The target was a TF-B3 domain-containing protein from Brassiceae.

Target sequence: MIIGALYPIDIVEPIHPAMIITKQLTNTDYVQNMVLPREQIESVLAVMDGVTDEGLRNGKEVDVYDATEEDEYKVTIKRFNDDTKYVFGKGWSTMKYSLDLEEGQELKLYWHRGYKRFIVLNFQYTLLMI

Starting minibinder sequence: MKIIIIDEDGNRYEADVDYDELVEEARKNGLAFLELKLAGYTVKDPIPANEESLKNEKLLRPAVLEGISLAAFMVAAKMDKKTIIILKN

All structures and binding effects described here were predicted by computation, and none was measured in an experiment.

The first trial gave the binder isoleucine in place of Pro62 and serine in place of Lys78. The variant was expected to be a much weaker binder than the starting design, which remained the incumbent. Both positions lay in helix 3, where Pro62 had touched the target's Val12 and Lys78 had formed a salt bridge with its Glu70. Serine could not supply that charge, but with no reliable pose and two edits at once, the cause stayed uncertain.

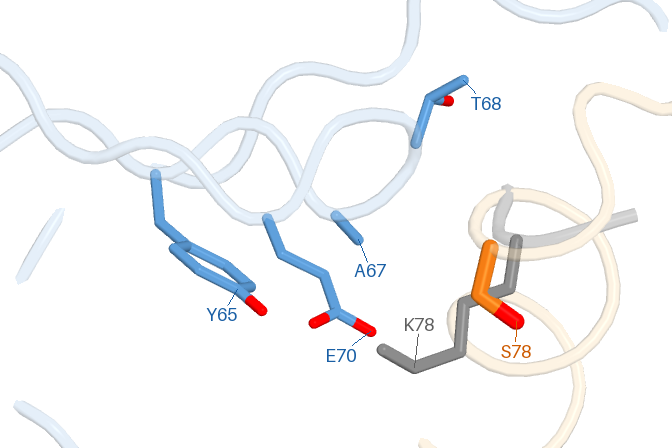
Serine (orange) in place of Lys78 (gray), overlaid on the incumbent's pose, with target residues including Thr68 and Glu70 in blue. Dashes in these pictures mark polar contacts in a single prediction; the text follows the consensus of the predictions, so the two can differ.

Next came isoleucine in place of Asp80, in the binder's loop after helix 3, and it was predicted to be strongly deleterious. The aspartate had rested against the target's Thr68, whereas the variant could not be placed with confidence. A branched hydrocarbon may have been a poor match for this polar spot.

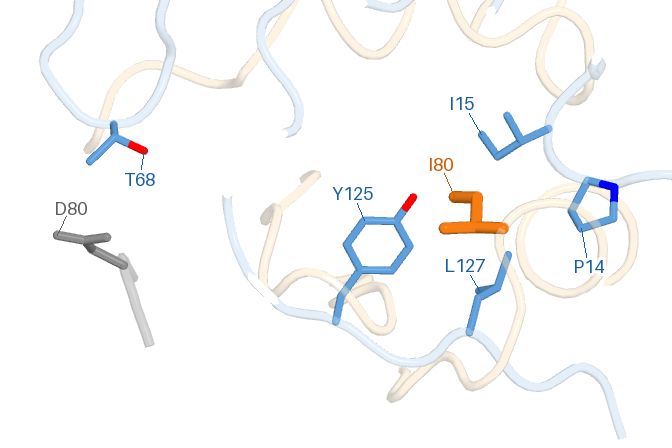
Isoleucine in place of Asp80, overlaid on the incumbent's pose, with target residues including Thr68.

With tryptophan in place of Ala77 in helix 3, the design was expected to be a far weaker binder. Alanine had nestled against the target's Ala67 and Phe123 while its backbone hydrogen-bonded to Thr68. No dependable pose emerged, plausibly because an indole ring could not fit where a methyl group had sat.

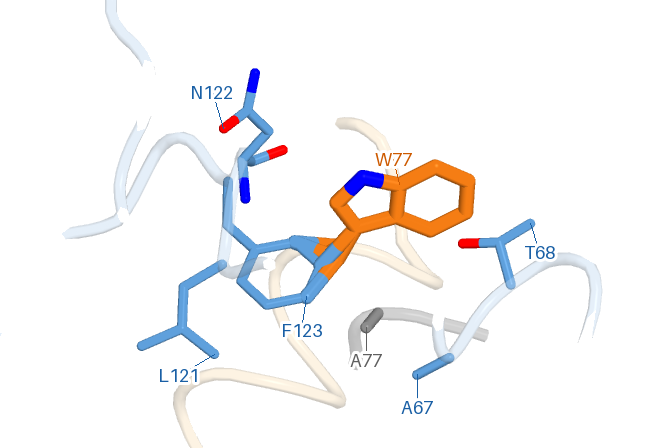
Tryptophan in place of Ala77, near the target's Ala67, Thr68 and Phe123.

Tyrosine in place of the binder's Asp80 was predicted to be highly deleterious. The loop's contact with the target's Thr68 gave way to an uncertain pose. Like isoleucine, tyrosine added bulk and removed a charge, either of which might have mattered.

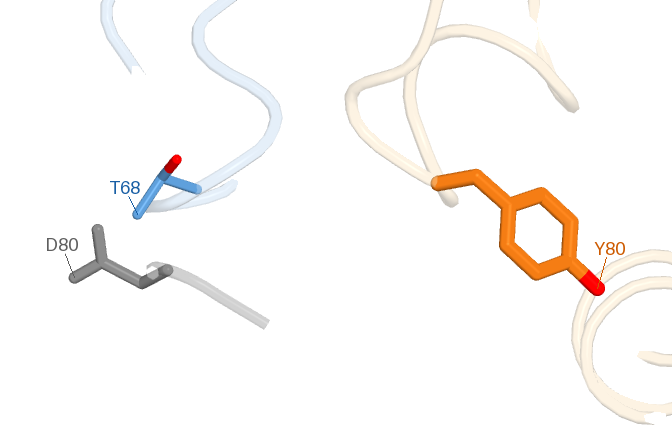
Tyrosine in place of Asp80, overlaid on the incumbent's pose beside the target's Thr68.

The fifth trial combined isoleucine in place of Leu70 with lysine in place of Asp80. This design was expected to be a much stronger binder and became the incumbent. Lys80 kept the contact with the target's Thr68 and added a salt bridge to its Glu69, which the aspartate might have repelled. In helix 3, Ile70 held on to the target's Ile15 and Tyr110 but let go of His112. Elsewhere, the binder's Glu66 reached the target's Ile15, and Pro62 of the binder left the target's Val12. The new charge pair was an appealing explanation, though the trial could not separate the edits.

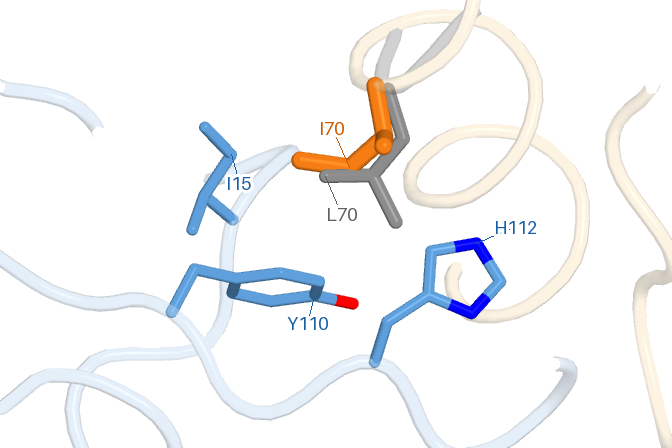
Isoleucine in place of Leu70, with the target's Ile15, Tyr110 and His112.

Alanine in place of Ile70, together with serine in place of Ala77, was predicted to be strongly deleterious. The binder's Ala70 still met the target's Tyr110 but fell short of Ile15. Its Ser77 gained hydrogen bonding to the target's Thr68 while losing the contact with Ala67. The added polar bonds apparently did not make up for the nonpolar packing lost at one or both sites.

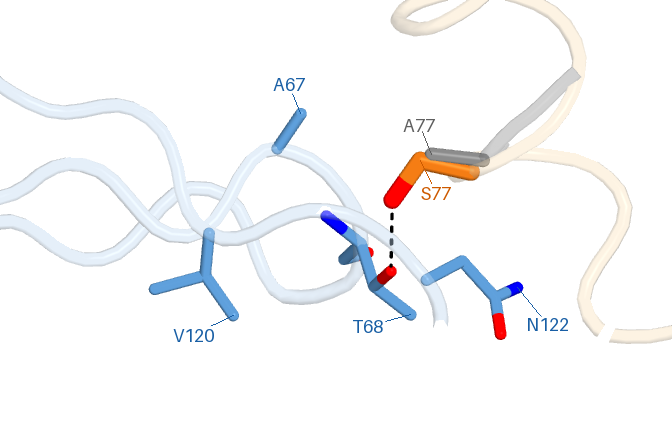
Serine in place of Ala77, beside the target's Ala67 and Thr68.

A variant with histidine in place of Asp45 and phenylalanine in place of Leu87 was expected to be a weaker binder. In the binder's strand 4, His45 preserved the hydrogen bond to the target's His112. In strand 5, Phe87 preserved the packing against the target's Leu127 and Met129, along with the backbone pairing. Helix 3 lost touch with the target's Pro14 and Ala67, but contacts at the edited sites did not explain the decline.

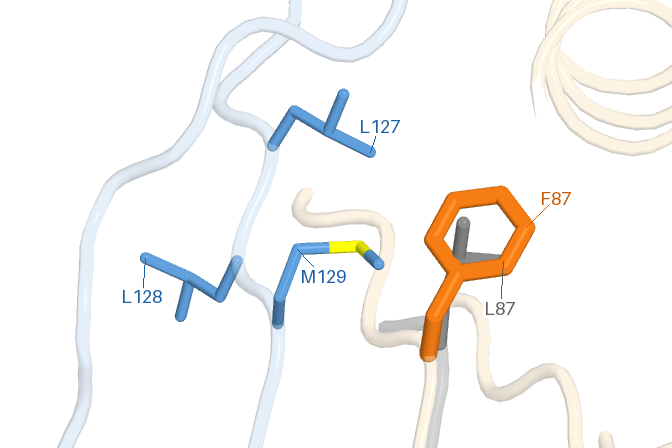
Phenylalanine in place of Leu87, with the target's Leu127, Leu128 and Met129.

Serine in place of the binder's Asp45 was predicted to be deleterious. The hydrogen bond to the target's His112 disappeared, and the serine lay against Tyr115 instead. The binder's Pro48 and Glu66 also lost packing, although its Ser69 gained a hydrogen bond to the target's Pro14 backbone. Aspartate may have seated this part of the binder better than a short, neutral side chain could.

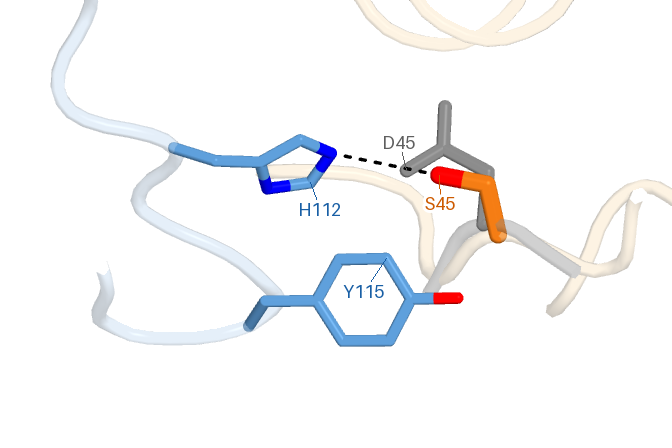
Serine in place of Asp45, near the target's His112 and Tyr115.

One position along strand 4, aspartate in place of Pro46 was expected to make a weaker binder. Proline had fitted against the target's His112, Gly114 and Tyr115. Aspartate retained only Tyr115, to which it added a backbone hydrogen bond. The rigid, nonpolar ring probably matched this surface better than a carboxylate that prefers water.

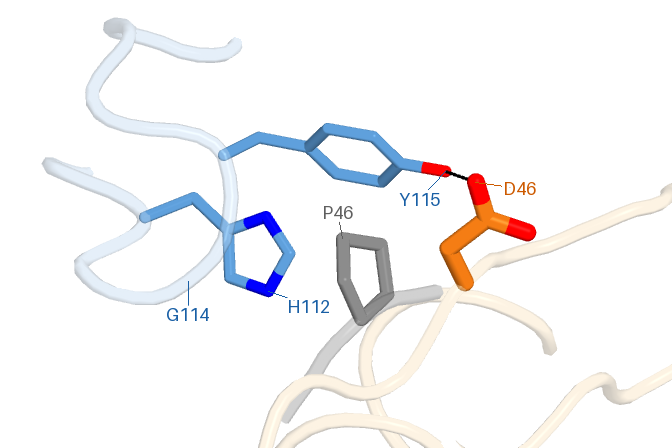
Aspartate in place of Pro46, with the target's His112, Gly114 and Tyr115.

The tenth trial put tyrosine in place of Glu66 in helix 3, an edit predicted to be deleterious. Glutamate had lain among the target's Pro14, Ile15, His16 and Tyr110, hydrogen-bonding to Tyr110 and the His16 backbone. Tyrosine touched only Ile15 and Tyr110 and made neither bond, suggesting that the site valued a well-placed acceptor above extra aromatic surface.

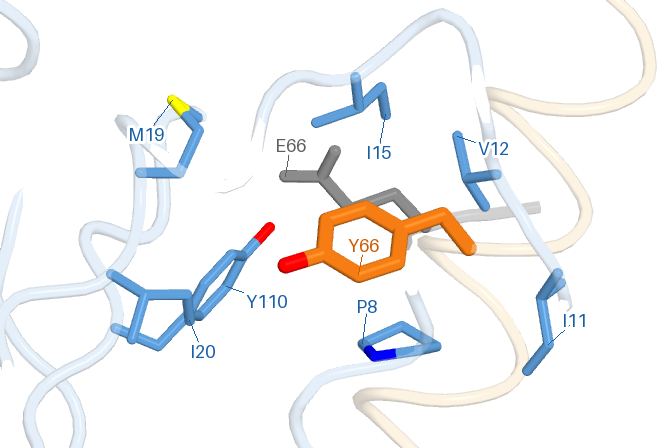
Tyrosine in place of Glu66, among target residues including Ile15 and Tyr110.

Threonine in place of the binder's Lys80 gave what was expected to be a far weaker binder. Lysine had touched the target's Thr68 and paired with its Glu69, and without it no trustworthy pose was found. This edit isolated the lysine's importance to the incumbent. Isoleucine, tyrosine and threonine had all fared badly here, so the loop seemed to prefer a charged residue.

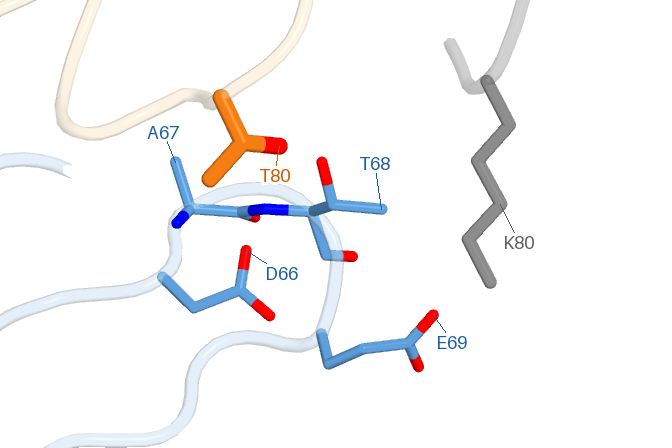
Threonine in place of Lys80, overlaid on the incumbent's pose near the target's Thr68 and Glu69.

Serine in place of Ile70 was predicted to be neutral, and the incumbent kept its isoleucine. The serine stayed against the target's Tyr110 and exchanged packing on Ile15 for a hydrogen bond to His112, apparently an even trade. Tolerance of a small residue here hinted that the binder's Ser77 had been the costlier edit in the sixth trial, though alanine could not have made this compensating bond.

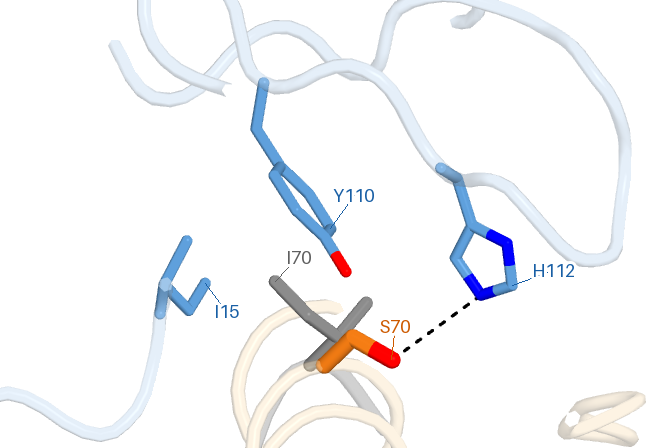
Serine in place of Ile70, with the target's Ile15, Tyr110 and His112.

Phenylalanine in place of Leu65, also in helix 3, was predicted to be highly beneficial and was carried forward. Leucine had contacted the target's Val12 and Met129, while phenylalanine kept Met129 and switched from Val12 to Pro14. Aromatic faces often pack favorably against proline rings and methionine side chains, which may explain the size of the gain.

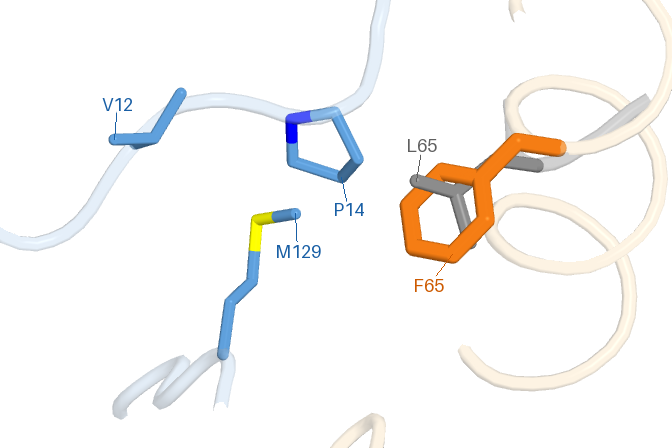
Phenylalanine in place of Leu65, near the target's Val12, Pro14 and Met129.

Two helical turns farther on, leucine in place of Phe73 was expected to yield a stronger binder, and this variant became the incumbent. Leucine maintained the contacts with the target's Ile15, Phe123 and Tyr125 but no longer reached Leu127. The binder's Asp45 and Pro46 parted from the target's His112, as did the binder's Ala76 from the target's Phe123. These losses did not explain an improvement, although a smaller hydrophobic residue might have fitted with less strain.

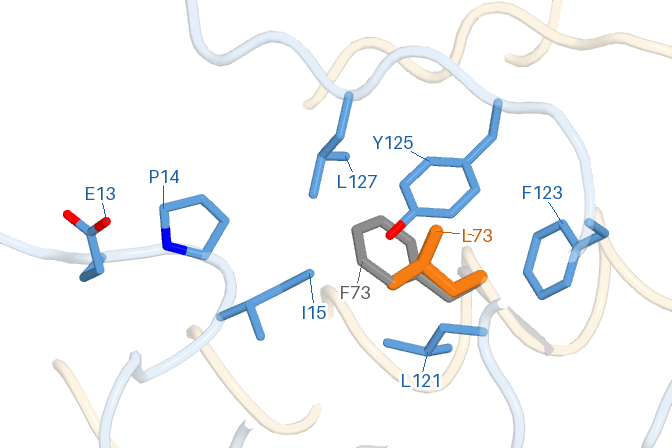
Leucine in place of Phe73, among the target's Ile15, Phe123, Tyr125 and Leu127.

The fifteenth trial paired methionine in place of Ser69 with valine in place of Leu73, and the combination was predicted to be deleterious. The binder's Met69 added the target's Leu127 to an existing Pro14 contact, while its Val73 kept the target's Phe123 and Tyr125 but lost Ile15. Contacts with the target's His112 returned, yet the binder's Phe65 came away from the target's Pro14. Valine may have been too short, or methionine may have crowded the phenylalanine.

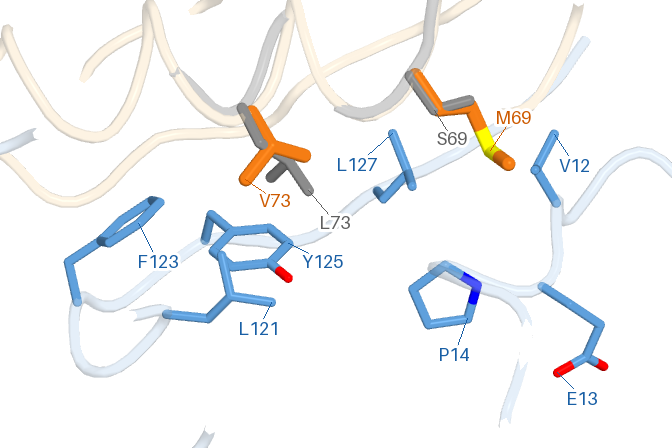
Valine in place of Leu73 and methionine in place of Ser69, with the target's Pro14, Phe123, Tyr125 and Leu127.

With methionine in place of Phe65 and valine in place of Thr83, the design was expected to bind about as well as the incumbent, which was retained. The binder's Met65 touched the target's Met129 but not Pro14. In strand 5, Val83 kept the backbone bonds to the target's Gln124 and Thr126 and picked up Tyr125, a contact the binder's Ile85 lost. Gains here and elsewhere, including at the target's Leu121 and Phe123, may have offset the missing ring.

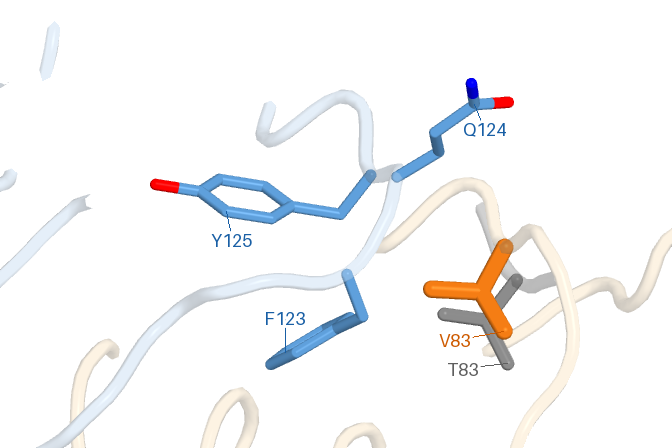
Valine in place of Thr83, beside the target's Phe123, Gln124 and Tyr125.

Arginine in place of Lys58, alongside proline in place of Ile85, was predicted to be severely deleterious. Position 58 in helix 3 had no lasting contact with the target in either form. The binder's Ile85 had packed against the target's Tyr125 and Leu127 and paired with the backbone of Thr126 and Leu128, and proline did none of this. The pose shifted, with the binder's Lys2 and Ile4 now pairing with the target strand. Proline lacks the amide hydrogen that such pairing uses, making it the likelier cause.

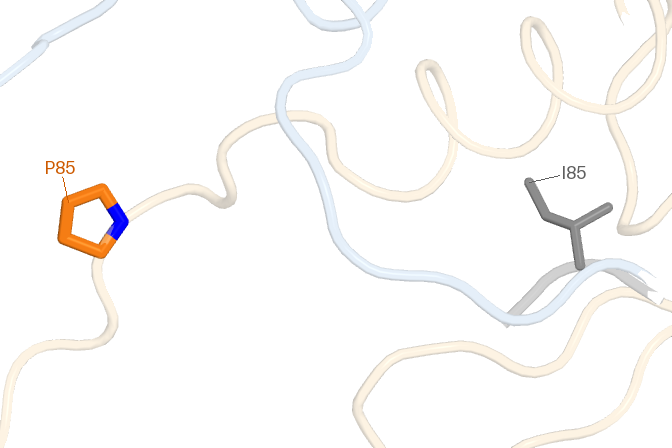
Proline in place of Ile85, with the earlier binder overlaid on the variant's pose.

Glutamine in place of the binder's Leu87 was expected to produce a much weaker binder. Leucine had lain against the target's Leu127 and made backbone bonds to Leu128 and Ile130, whereas glutamine merely touched Ile130. The pairing slipped, with the binder's Lys82 and Ile84 taking over from Thr83 opposite the target's Thr126, and the salt bridge to the target's Glu69 broke. Since phenylalanine had preserved the pairing, a hydrophobic side chain here probably helped keep the strands aligned.

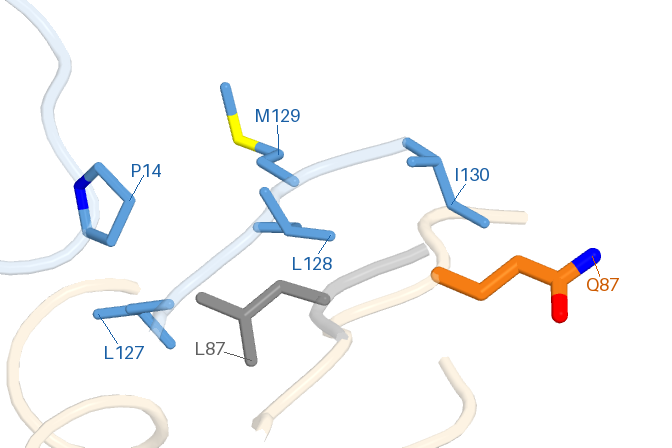
Glutamine in place of Leu87, with target residues including Leu127, Leu128 and Ile130.

Threonine in place of the binder's Ile84 was predicted to be neutral and was not adopted. Isoleucine had only grazed the target's Thr126 and Leu128. Threonine settled against Leu128, and strand 4 regained its contacts with the target's His112. Both side chains are beta-branched and suit a strand, which may have been enough at such a lightly engaged position.

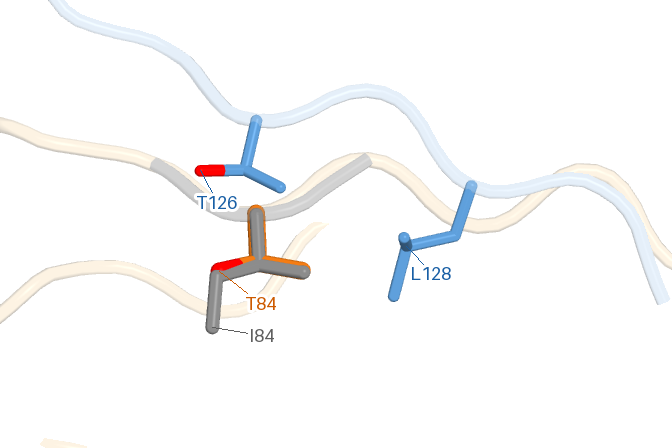
Threonine in place of Ile84, beside the target's Thr126 and Leu128.

The best design overall came from the fourteenth trial and was expected to be a far stronger binder than the starting one. It had a confidently predicted interface and carried phenylalanine in place of Leu65, isoleucine in place of Leu70, leucine in place of Phe73 and lysine in place of Asp80.

Final sequence: MKIIIIDEDGNRYEADVDYDELVEEARKNGLAFLELKLAGYTVKDPIPANEESLKNEKLLRPAVFEGISIAALMVAAKMKKKTIIILKN

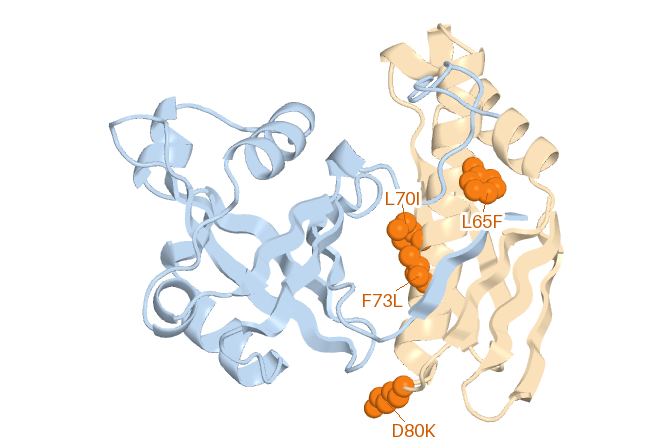
The final complex, with the target in pale blue, the binder in pale orange and side chains that differ from the start as orange spheres.

For this target, the predictions favored a binder strand, residues 83 to 89, paired along the target's Gln124 to Ile130, with hydrophobic side chains at binder positions 85 and 87 covering the target's Leu127. On helix 3, they favored phenylalanine at 65 against the target's Pro14 and Met129, glutamate at 66 to bond with its Tyr110, leucine at 73 among its Ile15, Phe123 and Tyr125, and a small alanine at 77. Lysine at binder position 80 complemented the target's Glu69, and lysine at 78, never tested alone, complemented its Glu70. In strand 4, Asp45 and Pro46 were preferred beside the target's loop around Tyr115.

Binder positions 70 and 84 each accepted a small polar residue. The predictions argued against uncharged residues at 80, bulk at 77, tyrosine at 66, aspartate at 46 and anything that upset the strand pairing, such as a polar side chain at 87 or, most likely, proline at 85.